Designing a minibinder against translation initiation factor IF-3

The starting design is a helical minibinder of 65 residues that lays its second and third helices against translation initiation factor IF-3 from the Parcubacteria group. The target sequence may represent just one domain of that protein.

Target: MTKNINTSKNLRINRAIKSDPIFLIDQLNQIHKSLALSEAQQMAIAAGLDLVEVNPTSQPPVCKILDYGQYLYSINRQQQTARQKSKKVELKNIRLTFKIGKGDILTRQKQATKFIERGDIVRVELFLRGREKEHGDLAKKIVEDFVATMPIAVKIDQPTLRKGPTISTQFSKK

Starting design: SSAKVDALERQIREAPLSIMQRKMLLDMLKAVRANPGIQEELRRMLMGILKEQMDEYAREQAANQ

This is the structural model for those sequences.
């Protein structure tokens, strides 16, 4: 069946390598500029390792002797660590109401400040109910004033907009 | 000569590459350092490979759009 066009390329290893001769980097990082393929394969076998064609487009192609299974394992670990180390930026929702009082605004702004200071993105949402839906401009002003009066400088990621009964904006650390 | 290899290392670490591409290039850089008698030849070869890998990375990013 049709392959996914975004399938990752796999390196050719061991018997899958067709190039002869090759440029070899051996297991001790020593260079063999033009080595017969069969000899390189023998060296990998003798070392208990794999022969990996790391750059097929050079002339001659570059091959390296390494443990391919361990190589793939280390790649997966680095990918998992990079995802964890890139401290996940979380989206934090803060809800306002149409009749929100000044004290509640200050409380929610303090909460938003904590999220922003630790690197999260804040989404402020105001949900319109019943007859409030007729006052979208006022609700939009409430949301915009919330952001404009934040006690810290912020960057607007999404300008204030209405989608159905919901008015929202999104902002993060400047 | 050693400054040029250090500059290449910086280029590899900063380049737009996948984790797999960067690891392989840094592993190859170890071979460049381990063979000082032909280091400039190896450095130029590795610079060419870096360019090819960056082009491939860019094509993969465009294909995922």

On the binder's second helix, I19, M20 and K23 meet a target helix bearing Y71, I75, Q78 and Q79, while M24, M28 and A31 rest on target strands. On its third helix, L42 and M45 cover target F23, and E41 forms a salt bridge with target K33.

All structures and outcomes here come from computational prediction, and none is measured. Each design is compared with the parent sequence, meaning the best one so far.

What happens if we make M20S+K30R+E41I? The design is predicted to bind far worse, with no reliable placement on the target. M20 lay against target L11 and I75, which a small polar serine would struggle to cover, and isoleucine cannot keep E41's salt bridge. K30 only grazed target N29. Either of the first two changes could explain the drop.

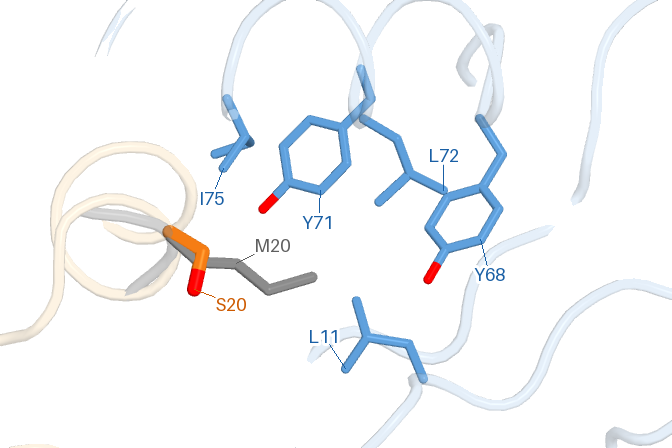
M20S, laid onto the parent's pose near target L11 and I75, with the old side chain gray, the new one orange and target residues blue. Throughout, dashed lines are the polar contacts of just the one model drawn; the text follows the consensus of the predictions, so the two can differ.

How about I19R+M28I+E41M? Predicted binding is again far worse, and the pose is uncertain. Arginine puts a charge where I19 leaned on target Q78 and Q79. Isoleucine has less reach than M28, which touched target I25 and V62, and the bridge to target K33 is removed too. We cannot separate these effects.

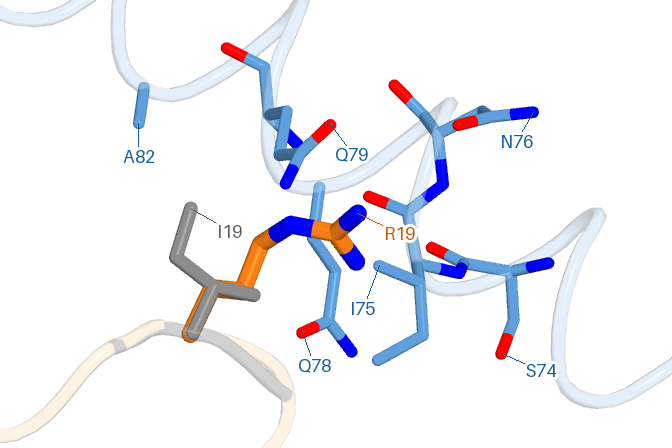
I19R, laid onto the parent's pose, beside target Q78 and Q79.

What does A31V+L42G do? This design is predicted to bind far worse and finds no dependable pose. Valine may crowd the spot where A31 met target I25. Glycine removes the side chain that covered target F23 and I31, and it also tends to weaken helices.

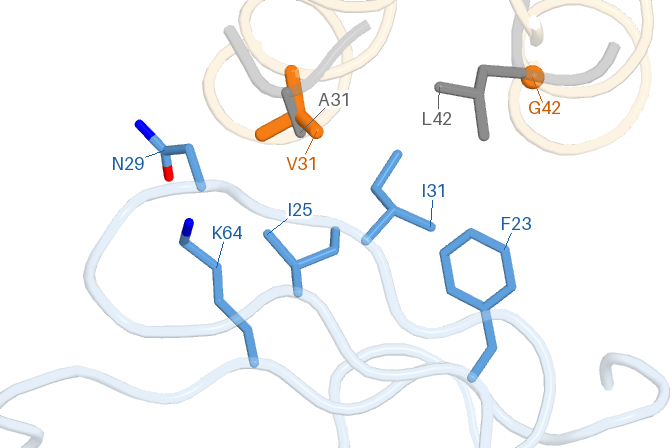
A31V+L42G with target F23, I25 and I31.

How does K23F+N35R+E52Q fare? Far worse, by prediction, with no trustworthy pose. K23 lay along target Y71 and I75, N35 hydrogen bonded to the backbone of target N29 and I31, and E52 bonded to target T57. Disturbing three separate parts of the interface leaves the cause unresolved.

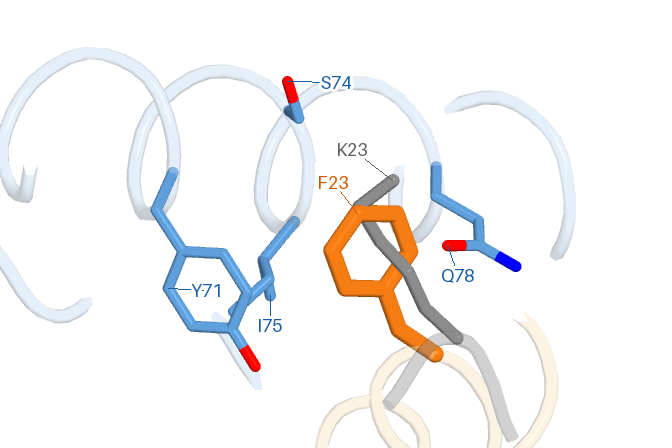
K23F beside target Y71 and I75.

What if both methionines change in M20V+M28Y? The result is predicted to bind far worse, and its position is unclear. Valine may fall short of target L11, while a rigid tyrosine may fit poorly against target I25 and V62. Methionine, being long and flexible, can mold itself to uneven surfaces.

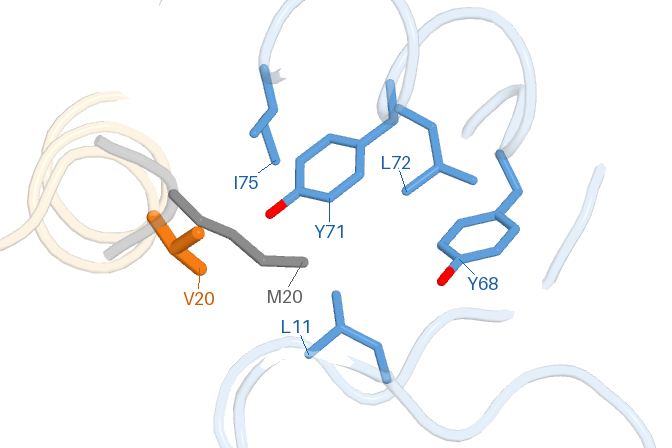
M20V among target L11, Y68, L72 and I75.

And D27T+M28R? We get far worse predicted binding, without a settled pose. D27 only brushed target K64 and Y71, so suspicion falls more on arginine, which brings a charge to M28's hydrophobic patch. After these six designs, the starting sequence is still the parent.

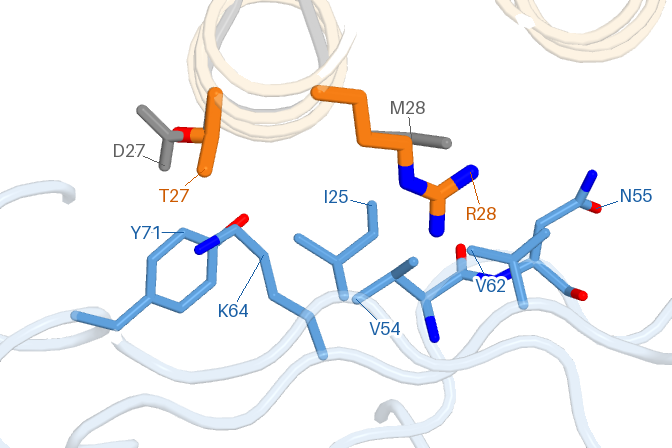
D27T+M28R, laid onto the parent's pose, near target I25, V62, K64 and Y71.

What about S18E alone? It is predicted to bind better and joins the parent sequence. S18, in the loop before the second helix, had no lasting contact, whereas glutamate reaches target K9. Their opposite charges may help, although no salt bridge appears. Binder M20 also picks up target K9, and M24 gains target L66, so a small resettling may contribute.

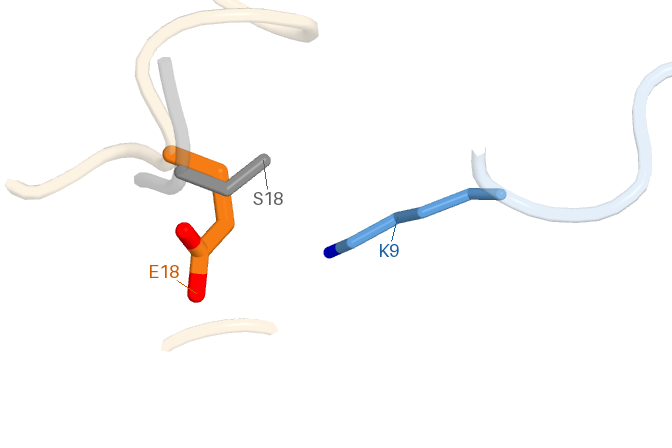
S18E next to target K9.

Where does N35S+M45F take us? The design is predicted to bind far worse. Serine gives up N35's hydrogen bond to the backbone of target N29. Phenylalanine keeps M45's contact with target F23 and adds P60 and V62, but the binder shifts, and its M20 loses target S8, K9 and Y71. A local gain may be outweighed by a poorer overall fit.

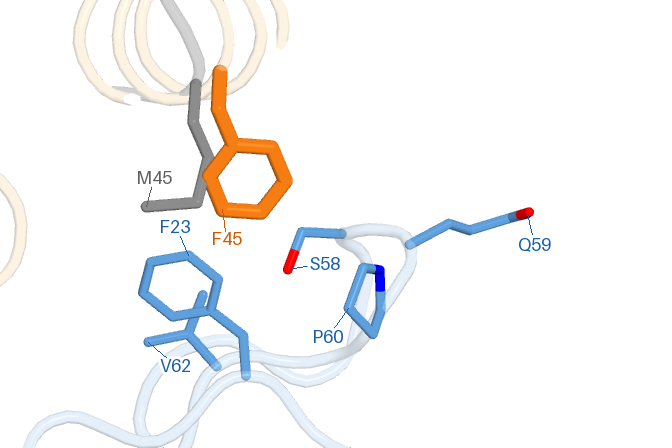
M45F with target F23, P60 and V62.

What happens with M24I+L42D+M45F? This combination is predicted to bind better, and all three replacements are carried forward. Binder I24 keeps target V54 and trades L66 and Y71 for L11. Where L42 touched target I31, aspartate meets F23 and forms a salt bridge with K33. F45 now spreads across target F23, S58, Q59, P60 and V62, a surface suited to a broad ring. No replacement earns the credit alone, but M45F evidently works in some company.

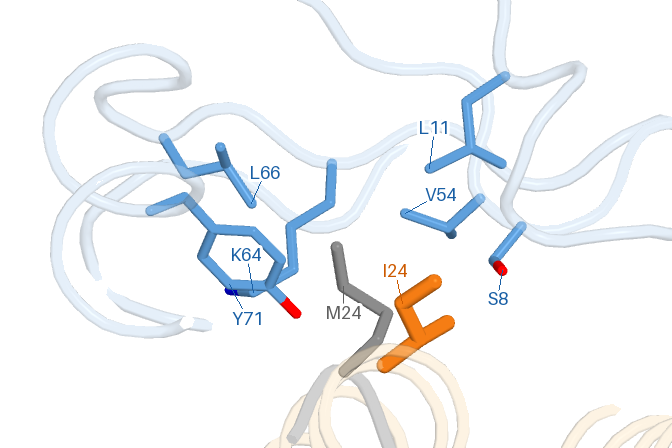
M24I among target L11, V54, L66 and Y71.

How does the new parent respond to I19T+I49R? With far worse predicted binding. Binder T19 keeps target Q78 and Q79 and adds I75, though it is more polar than isoleucine. I49, on the third helix, touched target N55, S58 and V62, while arginine retains only S58. Hydrogen bonds from binder D27 to target Y71 and from binder Q53 to the backbone of target V54 also vanish, suggesting a wider loosening.

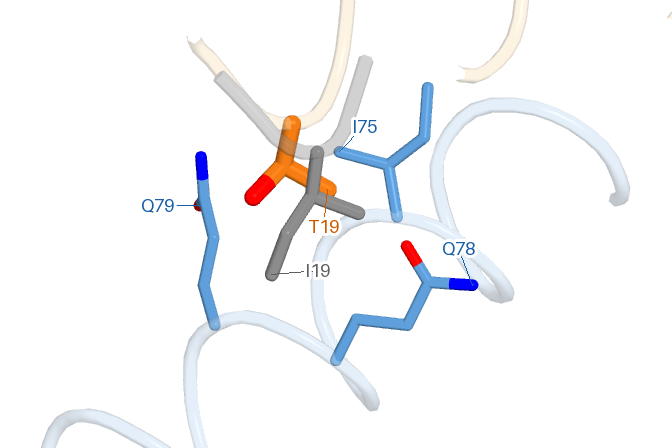
I19T beside target I75, Q78 and Q79.

What do we get from M20V+Q53K? It is predicted to bind worse. Valine holds target S8 and I75 but loses M20's contact with L11, as its shorter reach would suggest. Lysine exchanges Q53's hydrogen bonds to target V54 and N55 for one to T57. An amide can both donate and accept hydrogen bonds, which lysine cannot copy. Either change may be costly.

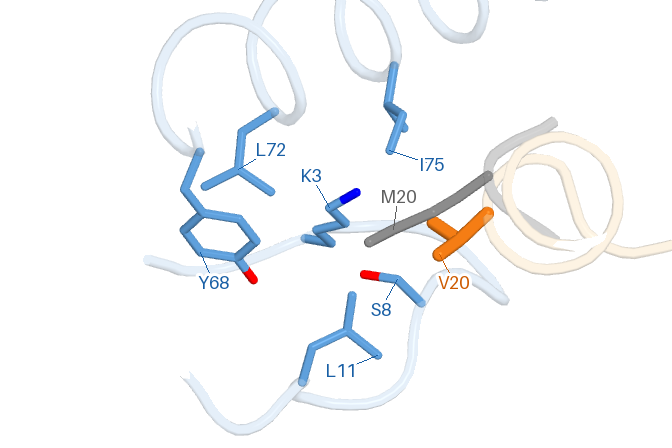
M20V near target S8, L11 and I75.

Now what of K30E+F45E? Predicted binding becomes far worse. Binder position 30 goes from a faint touch on target N29 to no steady contact. E45 keeps target F23 and gains a salt bridge with K33, but abandons the ring's contacts with S58, Q59, P60 and V62. The likely reading is that a charge pair cannot make up for that coverage.

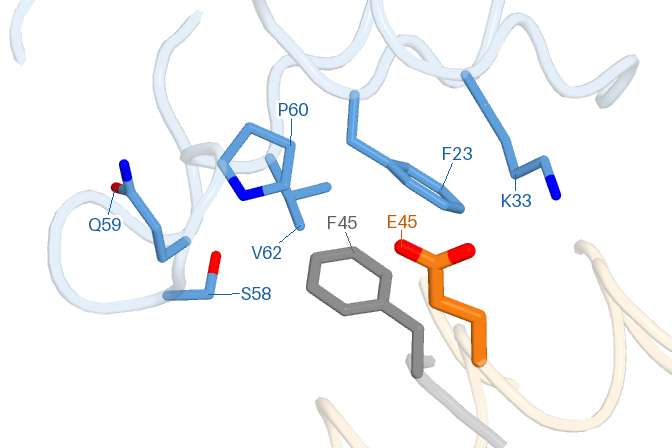
F45E with target F23, K33, P60 and V62.

What follows from N35S+K51P? The design is predicted to bind better and becomes the parent sequence. Serine again drops the backbone bond to target N29, and only skims N29, Q30 and I31. Binder position 51 has no steady contact before or after. Binder M28 gains target V62 but loses I25, and D42 gains target I31. Proline might reshape the third helix, but the contacts do not really explain the improvement.

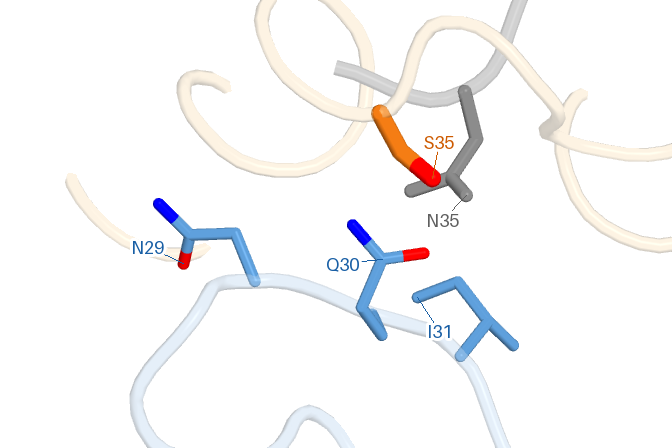
N35S beside target N29, Q30 and I31.

What do the aromatic replacements I19F+K23Y+E60F do? The design is predicted to bind about the same, so the parent stays. Binder F19 adds target A82 to the old contacts, Y23 adds target S74 and Q78, and F60 reaches target T7 where glutamate held nothing. Meanwhile, binder D27 swaps its bond to target Y71 for a salt bridge with K64. The rings appear to be accommodated without a net benefit.

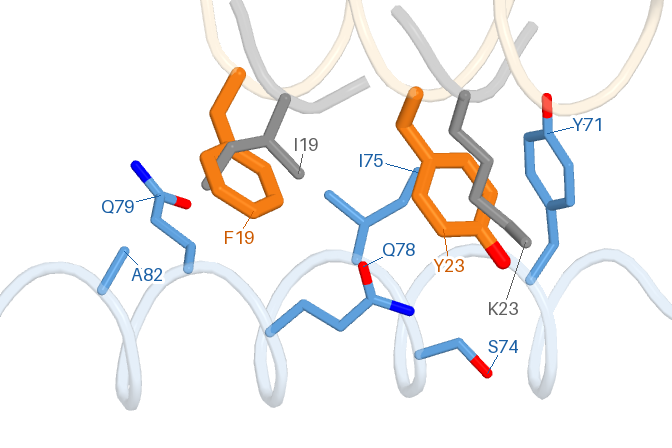
I19F+K23Y along target Y71, S74, I75, Q78, Q79 and A82.

Does N64S matter? Predicted binding is essentially unchanged, and it is not kept. N64, at the binder's tail, only grazed target K9, and serine makes no steady contact, so there seems to be little at stake.

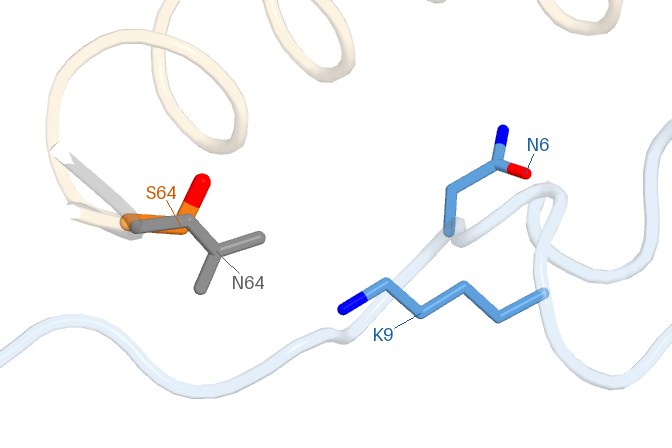
N64S near target N6 and K9.

How about E18Y+S35T+I49A? This one is predicted to bind worse. Binder E18 has no steady partner in the current parent, whereas tyrosine meets target I75, Q78 and Q79, hydrogen bonding to the last. Binder T35 sits more firmly on target I31. However, alanine gives up I49's contact with target S58, and binder E41 loses its salt bridge. Those losses may outweigh the additions.

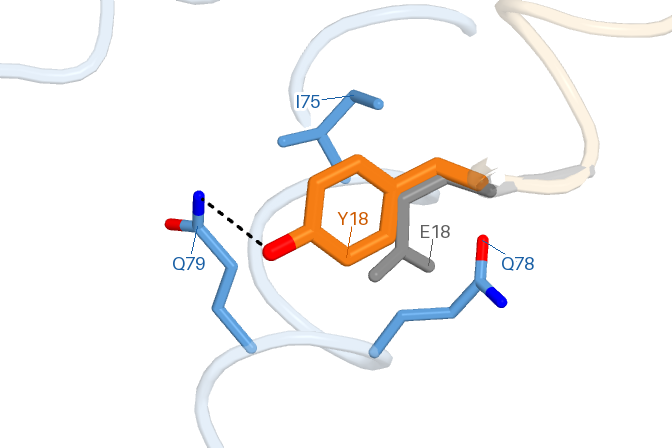
E18Y with target I75, Q78 and Q79, the old binder laid onto the new pose.

And if we try D42Q+I49Q? The design is predicted to bind worse. Binder Q42 still touches target F23, I31 and K33, and Q49 still touches target S58. The chemistry differs, though: a negative charge beside target K33 is gone, and position 49 turns polar. Binder E41 also loses its bridge to that lysine, so weaker charge attraction may be part of the reason.

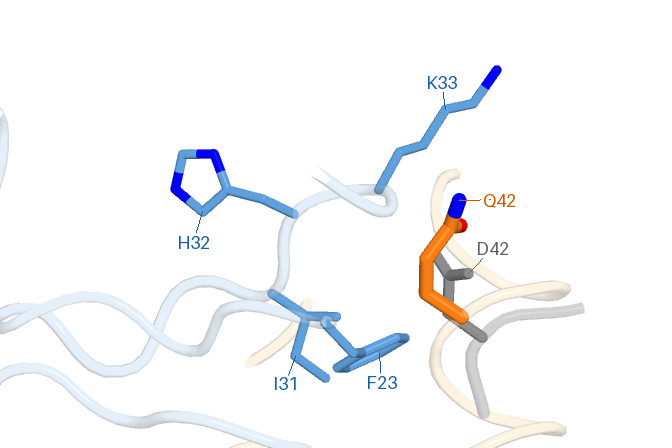
D42Q among target F23, I31 and K33.

The best design overall is therefore the parent carrying S18E+M24I+N35S+L42D+M45F+K51P. It is predicted to bind far better than the start, with a confidently modelled interface.

Final design: SSAKVDALERQIREAPLEIMQRKILLDMLKAVRASPGIQEEDRRFLMGILPEQMDEYAREQAANQ

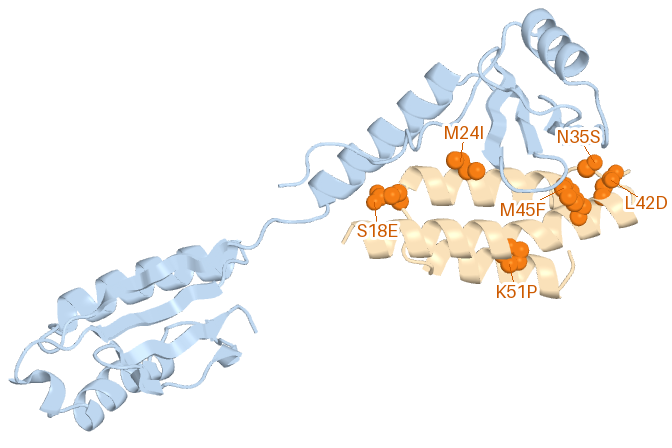
The whole final complex, with the target pale blue, the binder pale orange and side chains that differ from the start shown as orange spheres.

So what does this target want? The predictions favor hydrophobic coverage along the binder's second helix: I19 against target Q78 and Q79, a long M20 among target L11, Y68, L72 and I75, and I24 and M28 around target V54, with a small A31 on target I25. On the third helix, they favor an aromatic F45 over target F23, P60 and V62, flanked by hydrophobic L46 and I49.

Around that core, the predictions favor acidic E41 and D42 beside target K33, and hydrogen bonds from binder D27 to target Y71 and from binder Q53 to target V54 and N55. Glutamate at binder position 18 is the only improvement isolated by a single replacement, although its contact with target K9 does not persist.

The predictions argue against shortening binder M20, replacing M28, putting a charge at 45, shrinking or polarizing I49, and removing the acids near target K33. Each of those changes came with others, so these warnings are inferences. Extra contacts alone do not ensure better predicted binding, and as N35S and M45F show, the same replacement can appear in both a worse design and a better one.